# Binding a surface of mixed charge and hydrophobicity

How can a small protein cover a surface where oily side chains lie among lysines and arginines? It must bury the former without stranding the charges of the latter. That was the problem posed to a 94-residue minibinder by this site on a Bifidobacterium 3'-5' exonuclease. Every structure and every effect on binding here was computed, not measured.

The target: MNQGFAVVDFETTGLSPAKGDRAIEIGLVHVAPDGTLEDEHETLIHVDRSVGASWVHHITARDLLHAPDFEGIAHELRDLLAGRVFVAHNVSFDSRFLLAEYSRMGASIPVHQSTMLCTMKLSRSLIGRGKLSDCCDYFGIANEDAHSALSDAHATALLLGRLLEADPNWPGFQRRLESAADAAEQWPTFAALPKGQWLPRGTHAAAQRQLTFGH

The starting binder: NNQQILARLQQRYQQMQQEFQQLQQQLQALRAKMKAAKAAGADVEELEAIQKQIKKVLTDLWELEKEMQATADDMQDAENGDDDEDDDLFDFPQ

Modelled complex:
Amino acid sequence: MNQGFAVVDFETTGLSPAKGDRAIEIGLVHVAPDGTLEDEHETLIHVDRSVGASWVHHITARDLLHAPDFEGIAHELRDLLAGRVFVAHNVSFDSRFLLAEYSRMGASIPVHQSTMLCTMKLSRSLIGRGKLSDCCDYFGIANEDAHSALSDAHATALLLGRLLEADPNWPGFQRRLESAADAAEQWPTFAALPKGQWLPRGTHAAAQRQLTFGH
Amino acid sequence: NNQQILARLQQRYQQMQQEFQQLQQQLQALRAKMKAAKAAGADVEELEAIQKQIKKVLTDLWELEKEMQATADDMQDAENGDDDEDDDLFDFPQ
Repeated sequence: MNQGFAVVDFETTGLSPAKGDRAIEIGLVHVAPDGTLEDEHETLIHVDRSVGASWVHHITARDLLHAPDFEGIAHELRDLLAGRVFVAHNVSFDSRFLLAEYSRMGASIPVHQSTMLCTMKLSRSLIGRGKLSDCCDYFGIANEDAHSALSDAHATALLLGRLLEADPNWPGFQRRLESAADAAEQWPTFAALPKGQWLPRGTHAAAQRQLTFGH
Repeated sequence: NNQQILARLQQRYQQMQQEFQQLQQQLQALRAKMKAAKAAGADVEELEAIQKQIKKVLTDLWELEKEMQATADDMQDAENGDDDEDDDLFDFPQ
């Protein structure tokens, strides 16, 4: 039985894991095979290095102080990804970081061309738009406060739903769903590792925004 | 077929290089504006407004560089002729 898609967005210290750049935040949205949005997950990720690129992601070293490191989320993240198509807007970027973070733990994961989907490439093919904001404008998807990995993952998940509606019979969807389901048993487990507490971005600032926005 | 895909990717990459150069020029101009404002004793609000503009351009450069890398990867795949899964994405009619 196909589980669907895991739509992911990473914030990172830089653009290249091969140069030592690390993931510092993940947002993840589950999407059913029919495009229905399901549960959402997010956490900051602690690193023992300069955060970098704060002008992009607005994350500081202080924000990461109490966040779990990647090893602390690896098992729960594995459970959220296994059996699902890995989806991102520009999936080559996010998959390189995912693969590198697990590789630092000595793990190989079954994320490759047949088990992942790029909403940027698919959008370019179906509607002639590449940038996430342009794709969202095309479909009327609200994208007002995309300042976090979860906000961008959520927008990408809504976009995926519209792409599924635009061409539901594209064989690439079903082939990837089947390939990801078949690969589920290839995901390693990390149940013996200490489990870190997931920490949403700006827990203090985000909580303040929620309280005042309701005003 | 692969030759047509490669040609379109090369054209798009070239367009992105031009945009990258334009953003770099904009960044240089904004940094010069910040330096001049500091020398003139501009207040905190004016300096912060210029800083916000600089941060926006830096963000645009970051996102553009990610897209350029993805396009370069696609060009390499098209040259190698070995990307069966991604060929599906180029077959859809508009």

Each variant mutated the best binder so far, called the baseline.

## Variant 1

The mutations were arginine 12 to tyrosine, tryptophan 62 to valine and phenylalanine 92 to methionine. Arg12 had touched target Arg124; Trp62, target Gly14, Leu15, Ala53 and Val56; and Phe92, target Leu122, Leu126 and Trp170. Predicted affinity fell sharply, and no reliable pose emerged. Losing two aromatic anchors was a plausible cause.

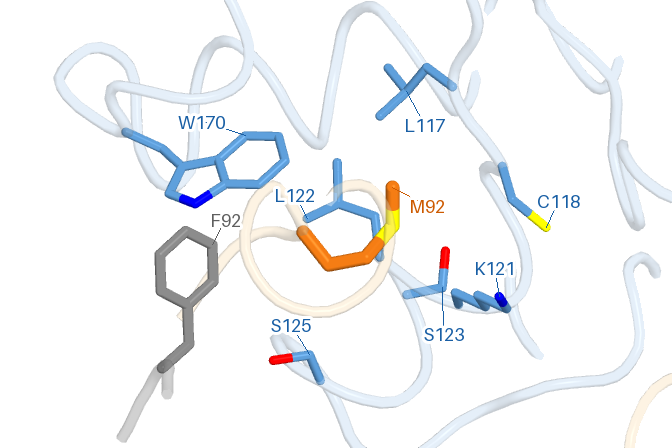
Phenylalanine 92 (old, gray) to methionine (new, orange), overlaid on the earlier pose near target Leu122 and Trp170 (blue). The close-ups each come from a single predicted structure, whose polar contacts are dashed; the text counts only contacts that most of the models share.

## Variant 2

Leucine 58 to valine accompanied lysine 66 and alanine 70 to serine. Leu58 had rested on target Trp55, while Ala70 grazed target Asn90 and Ser92. Lys66 had lain against target Leu15 and Phe93, its backbone hydrogen-bonded to Asn90. The mutations were predicted to destabilize the complex greatly. The binder's placement became uncertain, perhaps because smaller side chains left gaps.

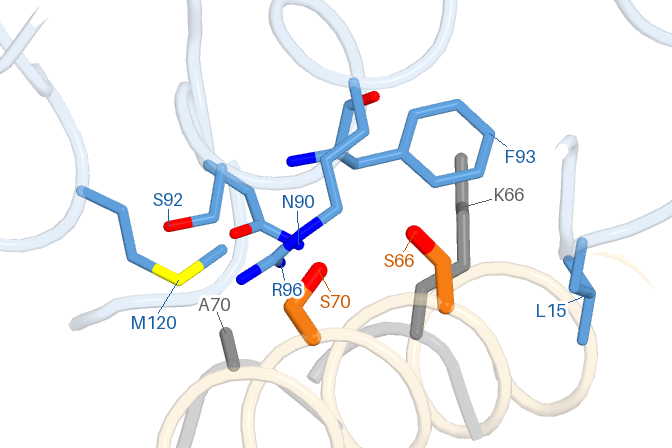
Lysine 66 and alanine 70 to serine, near target Leu15, Asn90 and Phe93.

## Variant 3

Arginine 12 to tyrosine was paired with glutamate 67 to lysine. Both original residues had met target Arg124, Glu67 through a salt bridge while also touching Met120. Predicted affinity plunged, leaving no trustworthy pose. Charge repulsion was a likely contributor, although the tyrosine could share the blame.

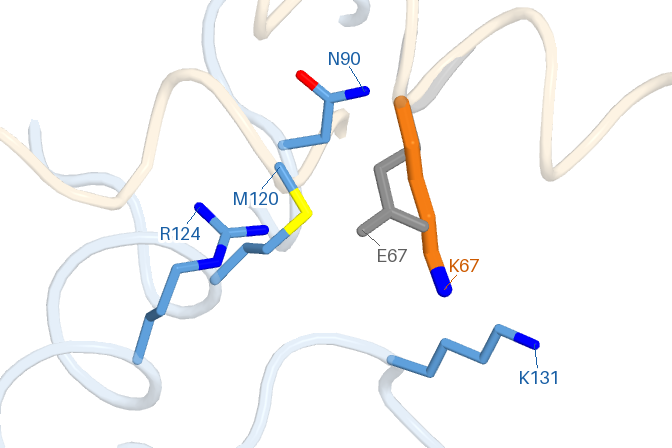
Glutamate 67 to lysine, overlaid on the earlier pose near target Met120 and Arg124.

## Variant 4

Next came arginine 12 to glutamine, beside target Arg124, and glutamine 94 to methionine, where the binder's tail had brushed target Ser125. Predicted affinity held steady, and the baseline stayed. Gln12 only skimmed target Arg124, and Met94 target Ser125 and Leu126, suggesting that neither original residue was essential.

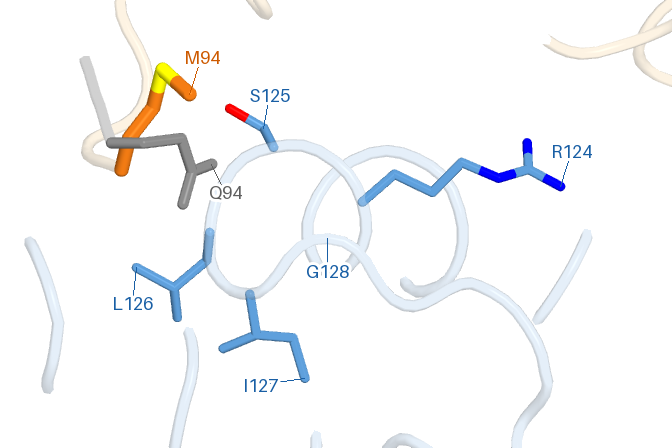
Glutamine 94 to methionine, near target Ser125 and Leu126.

## Variant 5

Lysine 66 to arginine altered the residue against target Leu15 and Phe93; aspartate 74 to asparagine altered a salt-bridge partner of target Lys121. Predicted affinity fell. Without a dependable pose, either the bulkier arginine or the missing negative charge might have been responsible.

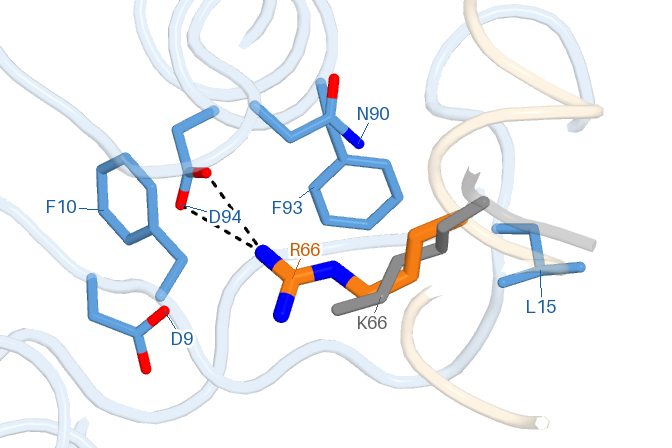
Lysine 66 to arginine, near target Leu15, Asn90 and Phe93.

## Variant 6

Lysine 55 to aspartate came with leucine 58 to lysine. Lys55 had lacked a steady partner, while Leu58 touched target Trp55. The pair was predicted to stabilize the complex and entered the baseline. Both new residues lay against target Trp55, and the distant Phe92 gained target Leu163 and Phe173. Lysine may have suited the tryptophan ring by offering both a hydrocarbon stem and a positive charge.

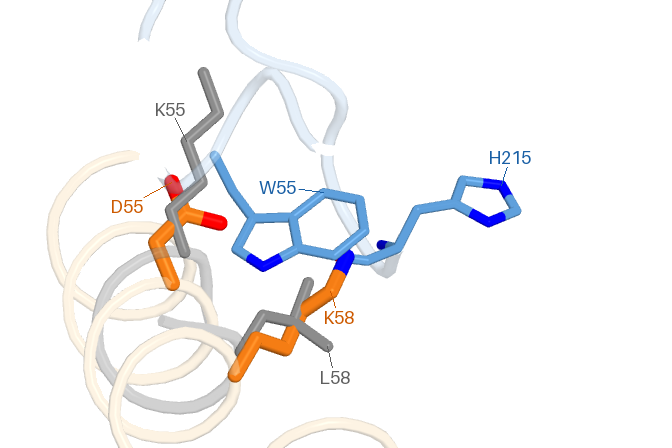
Leucine 58 to lysine and lysine 55 to aspartate, near target Trp55 and His215.

## Variant 7

Methionine 34 to tyrosine and isoleucine 54 to asparagine replaced residues without lasting target contacts. Predicted affinity was essentially unchanged, and neither was kept. Both new residues, along with binder Arg31, reached target Phe213, but binder Asp73 lost its hydrogen bond to target Ser92, possibly offsetting any gain.

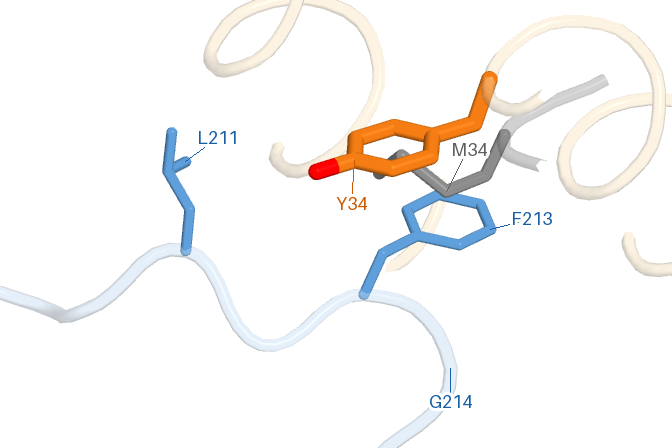
Methionine 34 to tyrosine, near target Phe213.

## Variant 8

Methionine 16 to glutamine joined aspartate 73 to glutamate. Met16 had no regular partner; Asp73 had a hydrogen bond to target Ser92 and a salt bridge to Arg96. Predicted affinity rose, making this the baseline. Glu73 kept both interactions, Gln16 grazed target Arg124, and binder Gln69 gained a hydrogen bond to the backbone of target Leu15. The longer acid may have reached its partners more comfortably, though its effect was not isolated.

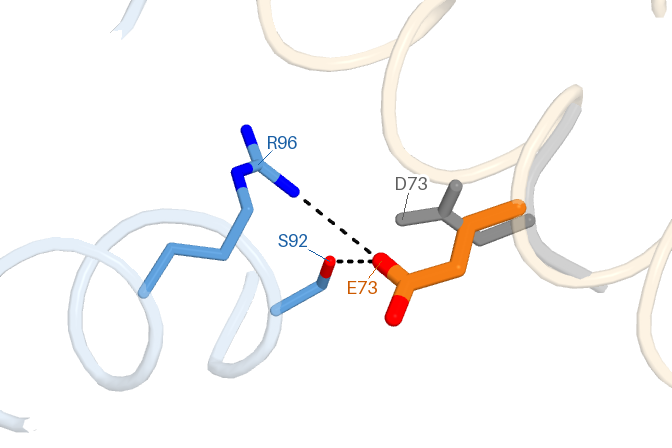
Aspartate 73 to glutamate, near target Ser92 and Arg96.

## Variant 9

Glutamine 16 to tyrosine was combined with glutamate 67 to lysine. Gln16 had brushed target Arg124, Glu67's salt-bridge partner. Predicted affinity dropped steeply. Both replacements merely grazed that arginine, position 67 left target Met120, and binder Phe92 lost target Leu163 and Phe173. A positive charge probably suited this basic neighborhood poorly.

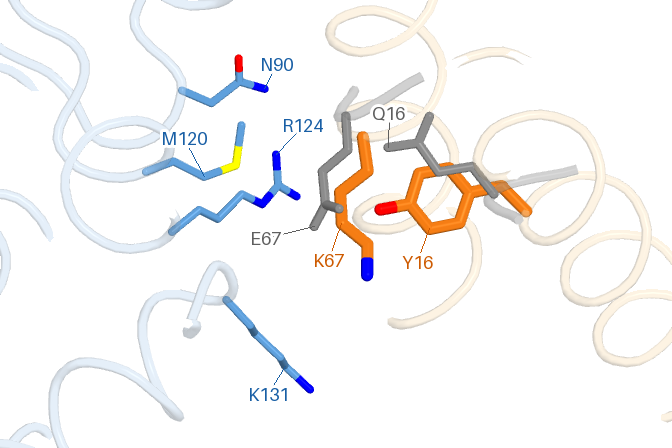
Glutamate 67 to lysine and glutamine 16 to tyrosine, near target Met120 and Arg124.

## Variant 10

This variant carried alanine 70 to phenylalanine, glutamate 73 to aspartate and aspartate 82 to glutamine. Ala70 had lightly touched target Asn90, Ser92 and Met120, and Asp82 target Gln113; Glu73 had held target Ser92 and Arg96. The set was predicted to destabilize the complex. Phe70 packed broadly, reaching target Cys118 and Lys121, and Asp73 kept its partners, but binder Glu67 lost its salt bridge and Gln69 its hydrogen bonds. The ring may have crowded its neighbors.

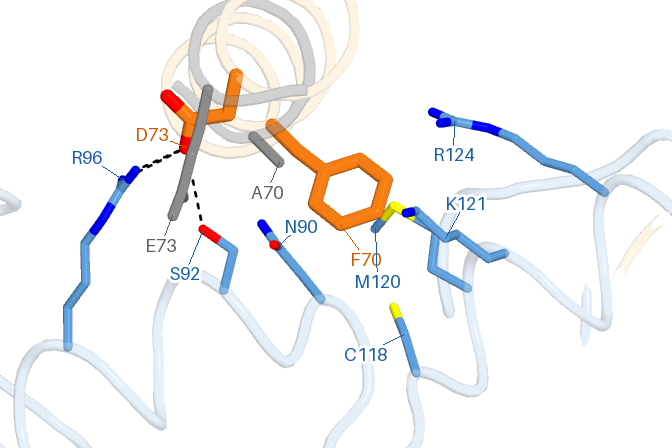
Alanine 70 to phenylalanine and glutamate 73 to aspartate, near target Ser92, Arg96 and Met120.

## Variant 11

Tryptophan 62 to histidine changed the ring covering target Gly14, Leu15, Ala53 and Val56; aspartate 83 to glutamate changed an unengaged residue. Predicted affinity fell a long way. His62 retained only target Val56, and the binder shifted. As with valine earlier, the smaller side chain probably could not span this patch.

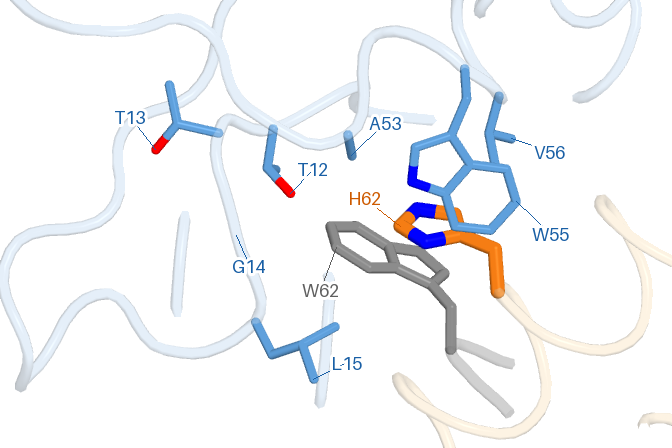
Tryptophan 62 to histidine, near target Gly14, Leu15, Ala53 and Val56.

## Variant 12

The mutations were lysine 66 to glutamate, glutamate 85 to lysine and leucine 89 to phenylalanine. Lys66 had rested on target Leu15 and Phe93, Glu85 had paired with target Lys121, and Leu89 had skimmed Lys121 and Ser125. Severe destabilization was predicted. Glu66 kept the old contacts, whereas Lys85 and Phe89 disengaged. The broken salt bridge may have mattered, as may the reversed charge at 66.

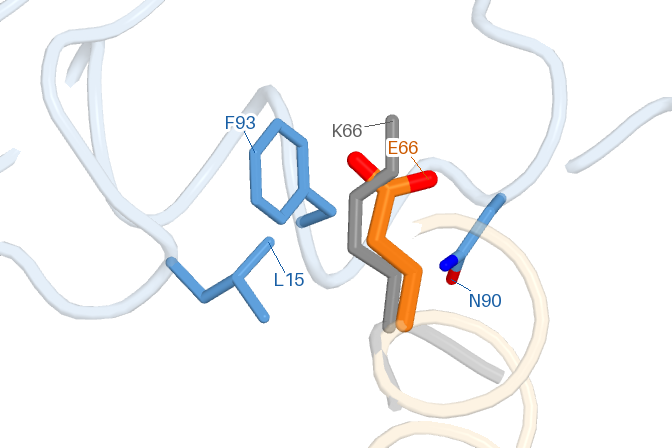
Lysine 66 to glutamate, near target Leu15, Asn90 and Phe93.

## Variant 13

Aspartate 86 to leucine, aspartate 88 to glutamate and phenylalanine 90 to alanine came together. Only Asp88 had engaged the target, at Trp170, Arg175 and Arg176. Predicted affinity rose, and all three joined the baseline. Glu88 preserved those interactions, and binder Leu89 settled against target Trp170. The tail may have seated better, but no single mutation could be credited.

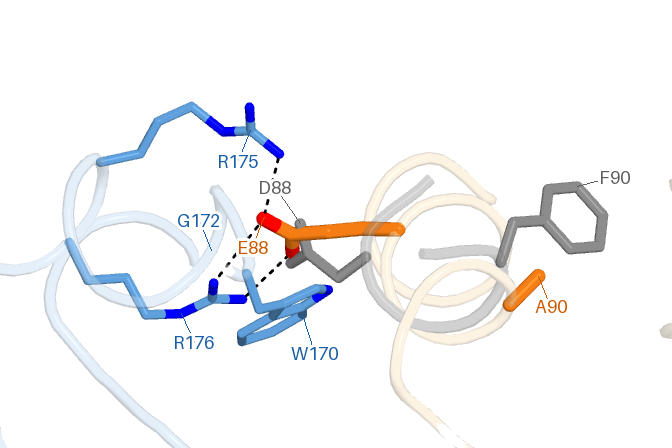
Aspartate 88 to glutamate and phenylalanine 90 to alanine, with target Trp170, Arg175 and Arg176.

## Variant 14

Glutamates 67 and 85 went to lysine, and proline 93 to serine. Glu67 had contacted target Met120; Glu85, target Gln113 and Lys121; and Pro93, target Ser125 and Asp167. Predicted affinity fell heavily. The lysines still touched Met120 and Gln113, but the Lys121 salt bridge vanished, Ser93 let go, and binder Glu88 traded target Trp170 and Arg175 for Gln113. Added positive charge probably helped unseat the tail.

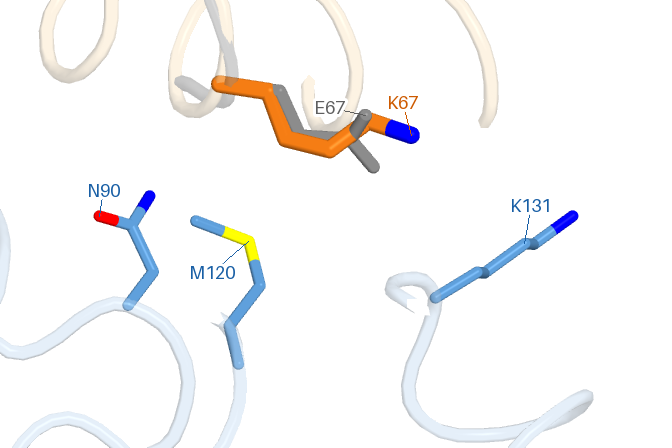
Glutamate 67 to lysine, near target Met120 and Lys131.

## Variant 15

Lysine 58 and glutamine 69 went to leucine, and glutamate 73 to aspartate. Lys58 had engaged target Trp55 and His215; Gln69, target Leu15 and Arg96; and Glu73, target Ser92 and Arg96. The combination was predicted to destabilize the complex. Leu58 kept only Trp55, Leu69 grazed Leu15, and Asp73 kept only the salt bridge. Hydrogen bonds lost at all three positions offered a likely explanation.

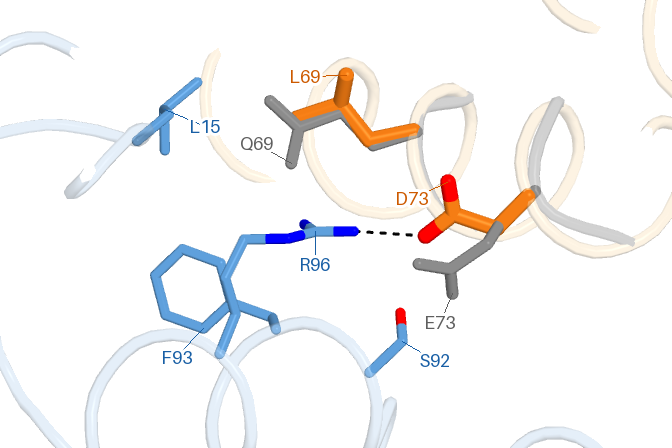
Glutamate 73 to aspartate and glutamine 69 to leucine, near target Leu15, Ser92 and Arg96.

## Variant 16

Glutamate 63 to aspartate and aspartate 83 to serine involved residues with no persistent target contact. Predicted affinity hardly moved, and the baseline stood. Asp63 just reached target His147 and Ser83 remained free, suggesting that both were peripheral.

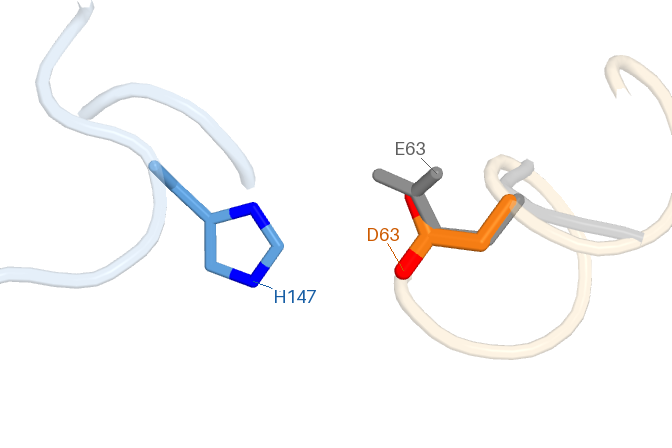
Glutamate 63 to aspartate, near target His147.

## What this target wants

The best design was variant 13, which also carried the mutations of variants 6 and 8. Its predicted affinity was far above the starting binder's, and its interface was modelled with confidence.

Its sequence: NNQQILARLQQRYQQQQQEFQQLQQQLQALRAKMKAAKAAGADVEELEAIQKQIDKVKTDLWELEKEMQATAEDMQDAENGDDDELDELADFPQ

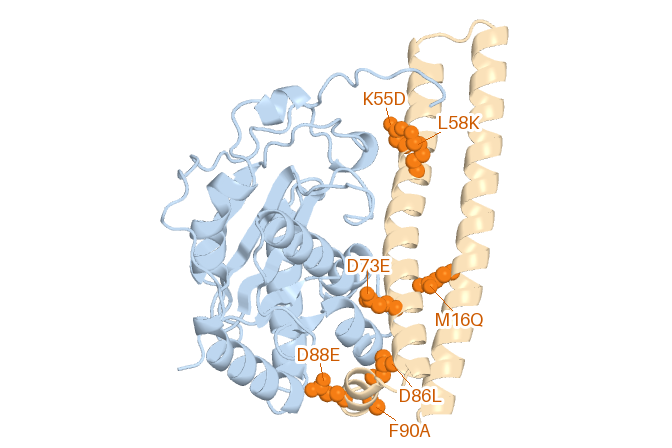
The final complex, with the target pale blue, the binder pale orange and mutated side chains as orange spheres.

Because mutations came in groups, the preferences at single positions remained inferences. Along the binder's second helix, the predictions favored a large aromatic, Trp62, over target Leu15 and Val56; Lys66 against target Leu15 and Phe93; and Asp55 with Lys58 at target Trp55. Hydrogen-bonding Gln69 and the longer acid Glu73 suited the region around target Arg96.

They also favored acids at binder positions 67, 74, 85 and 88, facing target Lys121, Arg124, Arg175 and Arg176, with hydrophobic Leu89 and Phe92 covering target Leu122 and Trp170. They argued against shrinking binder Trp62, placing lysine at 67 or 85, and adding bulk at 70 at the expense of neighboring polar bonds.